The binder covered a loop-rich surface of Cystatin-B, where a strand ran into a largely nonpolar turn, flanked by other loops and a short helical stretch bearing arginine and phenylalanine. All structures and binding effects described here were computed, not measured.

Target sequence: MCVYPHFGRTGRLRNKKFSRFCSPLFNKMSGTQGGLGEVEDVTPEIQTMCDEVKAAVEEKVGKKYDVYTAKKYKNQIVAGTNYFIKVHVGGDDYIHIRLFEMLPVHGNKRELHSIHTSKTESDEIVYF

Starting binder: SLPRRKVIRTLEGIIETLKILAKNPGADKKAVFEILIRIVKDKIEEVKKDGFNVEMLEEVLELLQMMAKYPNNVNFETVIQFTKEVIEDL

Co-folded model of the target and the binder:
Amino acid sequence: MCVYPHFGRTGRLRNKKFSRFCSPLFNKMSGTQGGLGEVEDVTPEIQTMCDEVKAAVEEKVGKKYDVYTAKKYKNQIVAGTNYFIKVHVGGDDYIHIRLFEMLPVHGNKRELHSIHTSKTESDEIVYF
Amino acid sequence: SLPRRKVIRTLEGIIETLKILAKNPGADKKAVFEILIRIVKDKIEEVKKDGFNVEMLEEVLELLQMMAKYPNNVNFETVIQFTKEVIEDL
């Protein structure tokens, strides 16, 4: 929740992170599908991103994953980077995870956005 | 102020360039992003000498660098809107 007053030189609310990331327009724009990249093979950095959010993923899906291995991903440059990641979770079962990563100047913070479960190896990563 | 006005004009030029690229999918986007990166770097050095806070320009620079790294993965609507919001916050 982005609630507190801060006055700038124009009398506008001036919390650059509060204003830009909490604006309704920014939230709408981060939800559009233009510029979704081609599928790429996983890298160690992508696995690290997935590991950072694993607990949040398990909480949202209500399940513990003993196998949790990123395989493929697509990215999308917004005011930061959206990652859409195909994760093997055992047997023939896959999930797709969407993450948002802030720009380096904002510390590259990563937030879990959403999860689609019950995917197969062959299911294409699509915008969600 | 003069430095603020110069920064706004630069960012407005960047917005117009991005609008043109968004309409022309066959353009060499990486080459254009590299030009925009140089423009922003030069503006940062210029206005630093006047004591202008360059933090917002550095945000735009980092975004352009990511765009140049993945030139075909850019959501033009969001990066244009982000740049407009930087202008509003100056």
């Amino acid at each position: 929740m982005c609630v507190y007053p801060h006055f700038g030189r124009t009398g506008r609310l001036r919390n650059k992170k509060f204003s830009r990331f909490c604006s309704p327009l920014f939230n709408k724009m981060s939800g559009t599908q233009g510029g979704l990249g081609e599928v790429e093979d996983v890298t160690p950095e992508i696995q690290t991103m997935c590991d950072e959010v694993k607990a949040a993923v398990e909480e949202k899906v209500g399940k513990k994953y003993d196998v949790y291995t990123a395989k493929k991903y697509k990215n999308q440059i917004v005011a930061g980077t959206n990652y859409f990641i195909k994760v093997h979770v055992g047997g023939d079962d896959y999930i797709h995870i969407r993450l948002f990563e802030m720009l380096p100047v904002h510390g590259n913070k990563r937030e879990l956005h959403s999860i689609h479960t019950s995917k197969t190896e062959s299911d294409e990563i699509v915008y969600f | 102020s003069l430095p603020r006005r110069k920064v706004i004009r630069t960012l407005e030029g960047i917005i117009e360039t991005l609008k043109i690229l968004a309409k022309n999918p066959g353009a060499d986007k990486k080459a254009v992003f590299e030009i925009l990166i140089r423009i922003v770097k030069d503006k940062i050095e210029e206005v630093k000498k006047d004591g202008f806070n360059v933090e917002m320009l550095e945000e735009v620079l980092e975004l352009l660098q990511m765009m140049a790294k993945y030139p075909n993965n850019v959501n033009f609507e969001t990066v244009i809107q982000f740049t407009k919001e930087v202008i509003e916050d100056l």

The binder met this surface with its third and fourth helices and the loop between them. Each step mutated the template, meaning the best design so far, and was compared with it.

The first step put phenylalanine in place of Met66, which lay against target Ile77, and aspartate in place of Glu85, which rested on target Arg20. Computed binding went down sharply, and no reliable pose emerged. Either the rigid ring or the shortened acid may have fitted poorly.

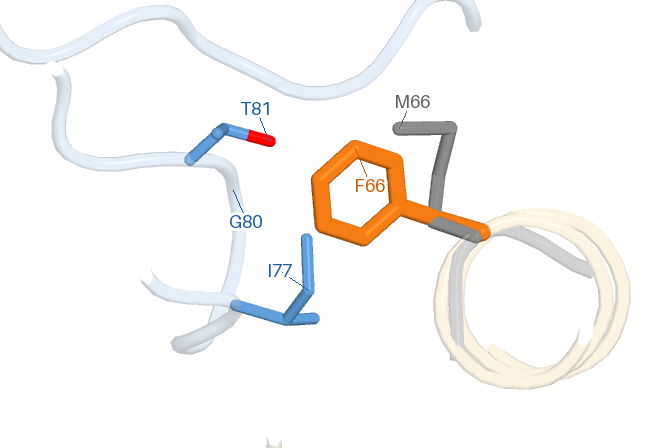
Phenylalanine (orange) in place of Met66 (gray), with target Ile77, Gly80 and Thr81 (blue). Dashes in these pictures mark polar contacts in a single prediction; only those that persist from model to model count as bonds in the text.

Next came phenylalanine in place of loop residue Val74, which grazed target Gly34, Gly35 and Ile77, and tyrosine in place of Glu88, whose backbone hydrogen-bonded to target Arg12. The pair was computed to be strongly unfavorable. With no dependable complex, contacts could not explain why.

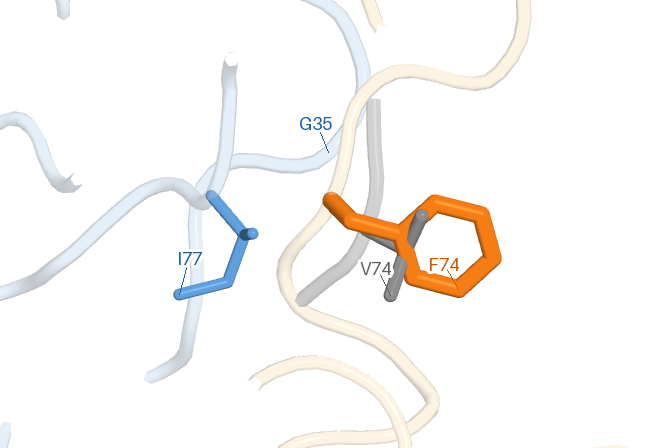
Phenylalanine in place of Val74, near target Gly35 and Ile77.

Serine in place of Leu63, which touched target Leu103 from helix 3, accompanied histidine in place of the lightly engaged Val74. Computed binding went down steeply, leaving the pose uncertain. Serine may have removed useful nonpolar packing, though histidine could also have been responsible.

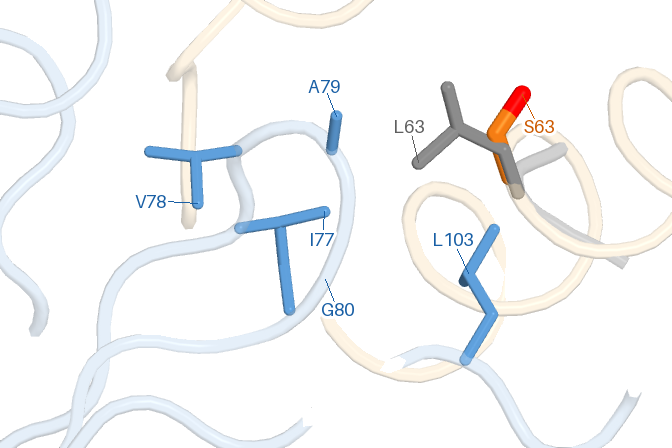
Serine in place of Leu63, near target Ala79 and Leu103.

The fourth step put lysine in place of Glu77, a helix 4 residue that only brushed target Met29 and Thr32. This alone was computed to be highly unfavorable, and the binder could not be placed reliably. Such faint contacts did not explain the loss, but the charge reversal may have mattered.

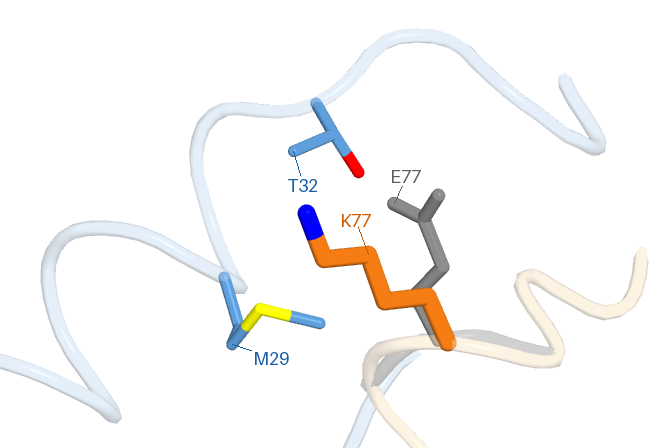
Lysine in place of Glu77, near target Met29 and Thr32.

Histidine in place of Tyr70 altered a loop residue leaning on target Ile77. Computed binding stayed about level, and the template was retained. Histidine still touched Ile77, suggesting that a smaller ring could do the same job.

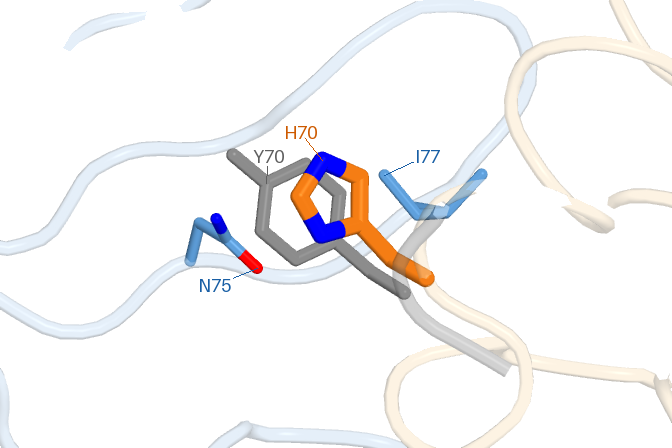
Histidine in place of Tyr70, beside target Asn75 and Ile77.

Leucine in place of Met66 changed the helix 3 contact with target Ile77. The mutation was computed to be favorable and entered the template. Leucine reached target Gly80 as well as Ile77, so a compact, branched side chain probably suited this nonpolar turn better than flexible methionine.

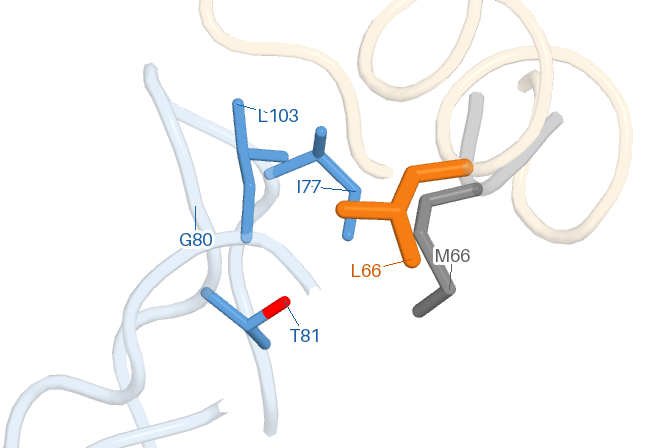
Leucine in place of Met66, with target Ile77, Gly80 and Leu103.

The seventh step combined aspartate in place of Glu59 with glutamine in place of Asn73. Glu59 had a salt bridge to target Arg20 and a hydrogen bond to His106. Asn73 lay against target Gly37, hydrogen-bonded to target Asn75 and paired backbones with Ile77. Computed binding went far down, with no trustworthy pose. Both mutations kept the functional group but changed its reach, which may have spoiled polar contacts.

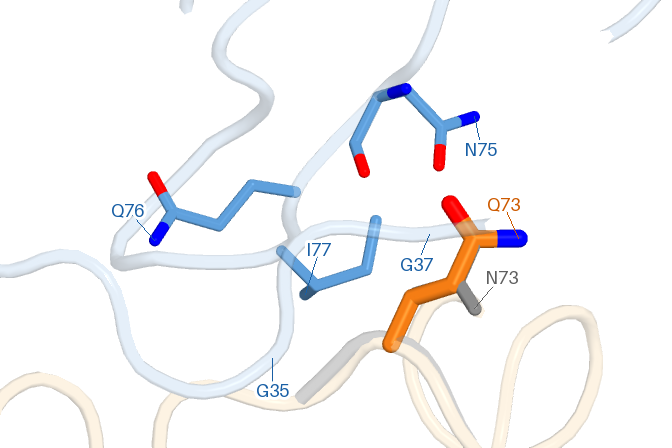
Glutamine in place of Asn73, with target Gly37, Asn75 and Ile77.

Histidine in place of Tyr70, beside target Ile77, returned with glutamine in place of Glu85, beside target Arg20. The pair was computed to be roughly neutral and was not kept. Both contacts survived, although binder Glu77 lost the packing on target Met29 that it had in this template. The charge of Glu85 seemed dispensable.

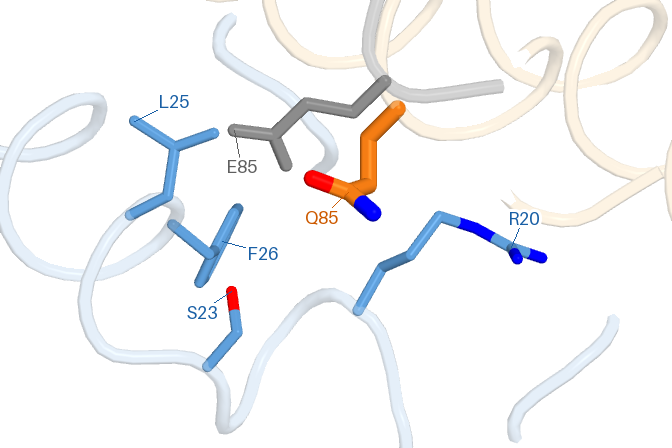
Glutamine in place of Glu85, near target Arg20 and Leu25.

The ninth step put arginine in place of both Glu55, by then without a stable target partner, and Glu77, which touched target Met29. Computed binding went down heavily. The binder shifted, neither arginine found a lasting contact, and binder Asn75 lost its hydrogen bond to the backbone of target Thr32. Together with the lysine result, this suggested that positive charge at position 77 was poorly tolerated.

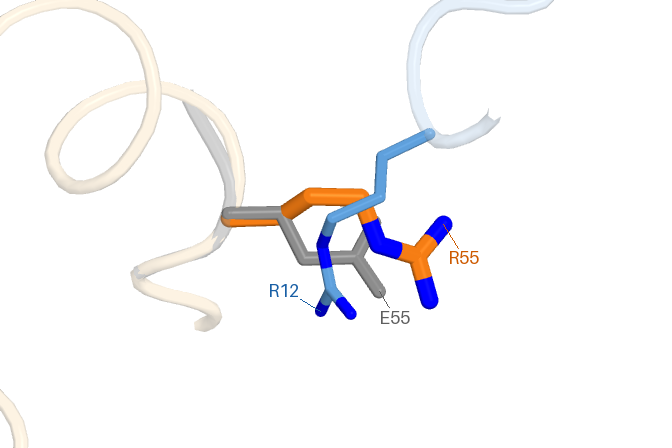
Arginine in place of Glu55, with target Arg12.

Arginine in place of Leu63, then resting on target Ala79, was paired with tryptophan in place of Phe82, which met target Arg20 and Ala79. This was computed to be very unfavorable, and no credible complex was obtained. A buried charge or an oversized ring could each have disrupted packing around Ala79.

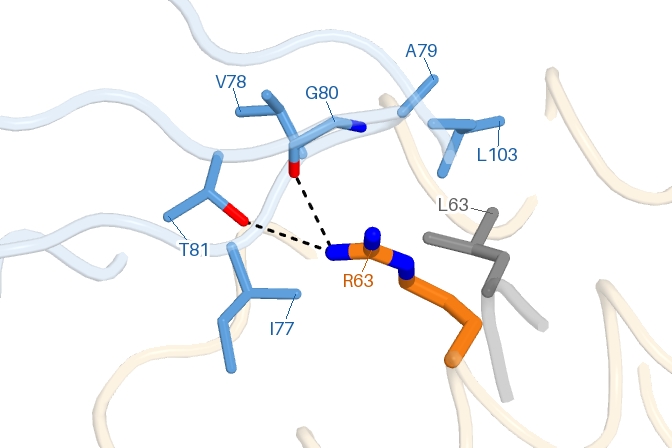
Arginine in place of Leu63, near target Ala79 and Leu103.

Histidine in place of Asn73 changed only the loop residue holding target Gly37, Asn75 and Ile77. Computed binding went down markedly, and the pose became unreliable. The ring probably could not reproduce asparagine's hydrogen-bonding geometry in the available space.

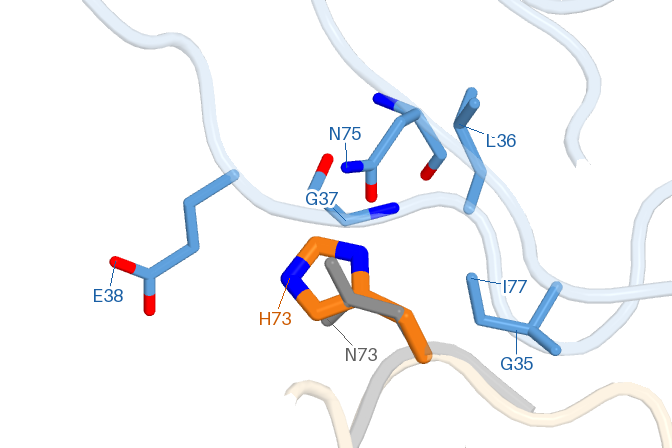
Histidine in place of Asn73, with target Gly37, Asn75 and Ile77.

The twelfth step put valine in place of the unengaged Glu55 and threonine in place of Glu59, the partner of target Arg20 and His106. Computed binding hardly moved, so the template stood. Thr59 touched target Val105, binder Met56 and Phe82 gained target Phe21, and binder Thr78 gained target Ser30. These gains may have offset lost contacts with target Arg20, Met29 and His106.

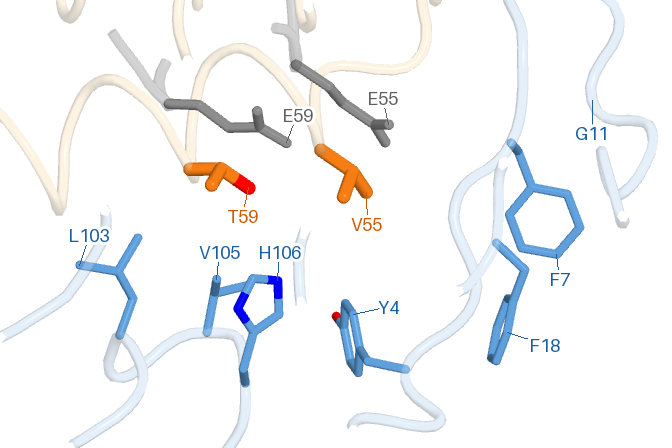
Threonine in place of Glu59 and valine in place of Glu55, with target residues including Val105 and His106.

Arginine in place of Lys6, a helix 1 residue without a persistent target contact, came with glutamine in place of Glu62, which lay against target Pro104 and Val105 and hydrogen-bonded to the latter's backbone. Computed binding went up, and both were carried forward. Gln62 kept those contacts, Arg6 remained unengaged, and binder Phe82 gained target Phe21. A neutral amide may have suited this nonpolar stretch better, but neither mutation was tested alone.

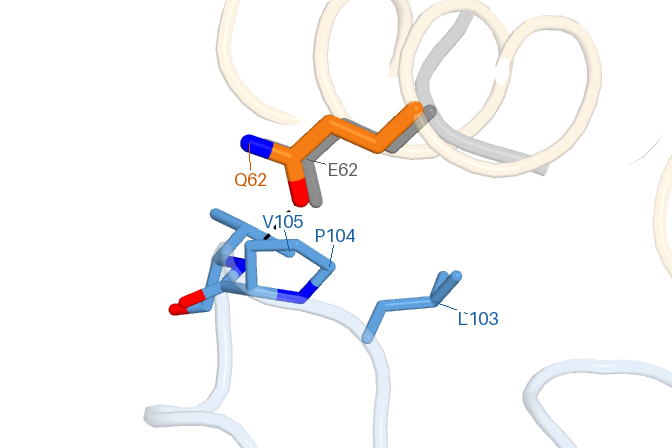
Glutamine in place of Glu62, beside target Leu103, Pro104 and Val105.

Leucine then went in place of both Gln62, bonded to the backbone of target Val105, and Phe82, which touched target Arg20, Phe21 and Ala79. The combination was computed to be strongly unfavorable and gave no settled pose. Leucine's side chain cannot hydrogen-bond, a plausible cost at position 62, although its shape at 82 may also have hurt.

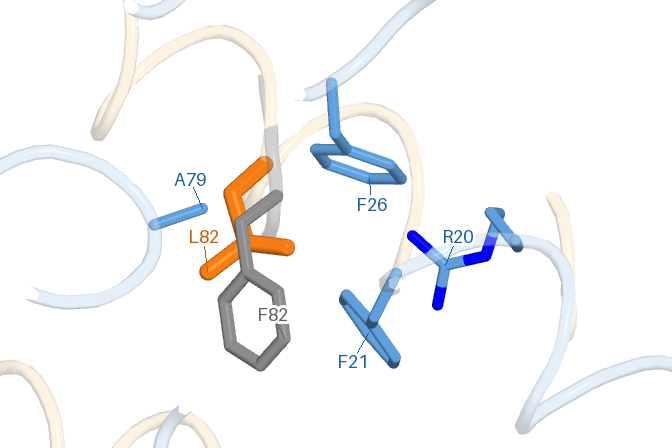
Leucine in place of Phe82, near target Arg20, Phe21 and Ala79.

Tyrosine in place of Asn73 revisited the loop's contact with target Gly37, Asn75 and Ile77. Down went computed binding, by a wide margin, and the binder's placement was unresolved. Like glutamine and histidine, tyrosine was probably too large here.

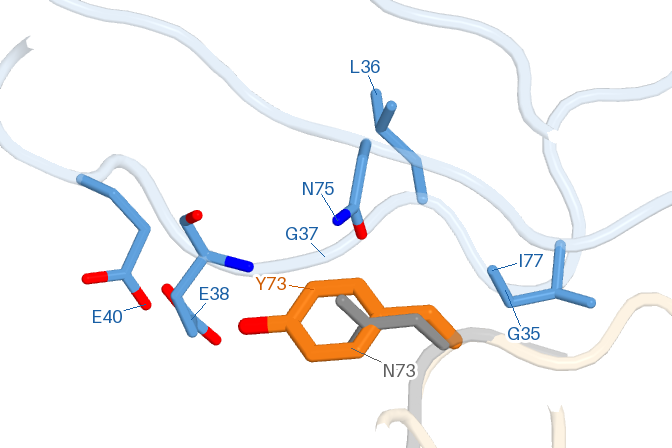
Tyrosine in place of Asn73, with target Gly37, Asn75 and Ile77.

Serine in place of Gln62, at target Pro104 and Val105, was joined by isoleucine in place of Phe82, at target Arg20, Phe21 and Ala79. The pair was computed to be favorable and was kept. The pose shifted: Ser62 touched target Leu103 and Val105, retaining the backbone hydrogen bond, while Ile82 held Arg20 and Phe21. Binder Glu59 traded its Arg20 salt bridge for a hydrogen bond to target Ser19, and both it and binder Leu63 gained target Phe21. Together, the smaller side chains may have let the helices settle around that ring.

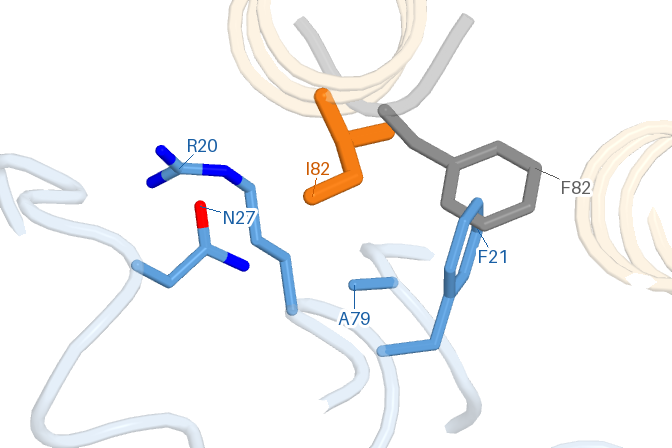
Isoleucine in place of Phe82, near target Arg20, Phe21 and Asn27.

The best design overall carried Arg6, Ser62, Leu66 and Ile82, and its computed binding was far above that of the start.

Final binder: SLPRRRVIRTLEGIIETLKILAKNPGADKKAVFEILIRIVKDKIEEVKKDGFNVEMLEEVLSLLQLMAKYPNNVNFETVIQITKEVIEDL

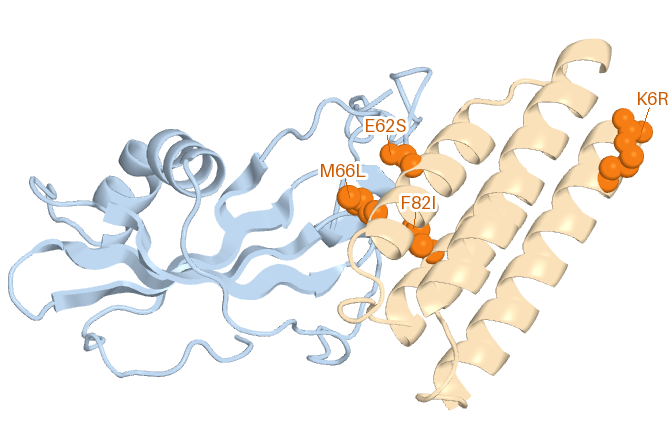
The final complex, with the target pale blue, the binder pale orange and side chains differing from the start as orange spheres.

The predictions favored a nonpolar center built from medium-sized aliphatic side chains: Leu63 against target Phe21 and Leu103, Leu66 against target Ile77, Gly80 and Pro104, and Ile82 against target Arg20 and Phe21. Binder Thr78 and Val79 covered target Val78, and either tyrosine or histidine served at position 70.

Around that center, they favored well-placed polar groups. Binder Asn73 and Asn75 paired backbones with target Ile77, a neutral polar residue at 62 hydrogen-bonded to target Val105, and binder Glu85 and Asp89 formed salt bridges with target Arg20, although the charges at 59 and 85 had appeared replaceable in an earlier template.

The clearest things to avoid were larger residues at binder position 73 and positive charge at 77. Aromatic rings at 66 or 74, polar residues at 63 and leucine at 62 also accompanied large predicted losses, but only in paired mutations, so those warnings were less certain.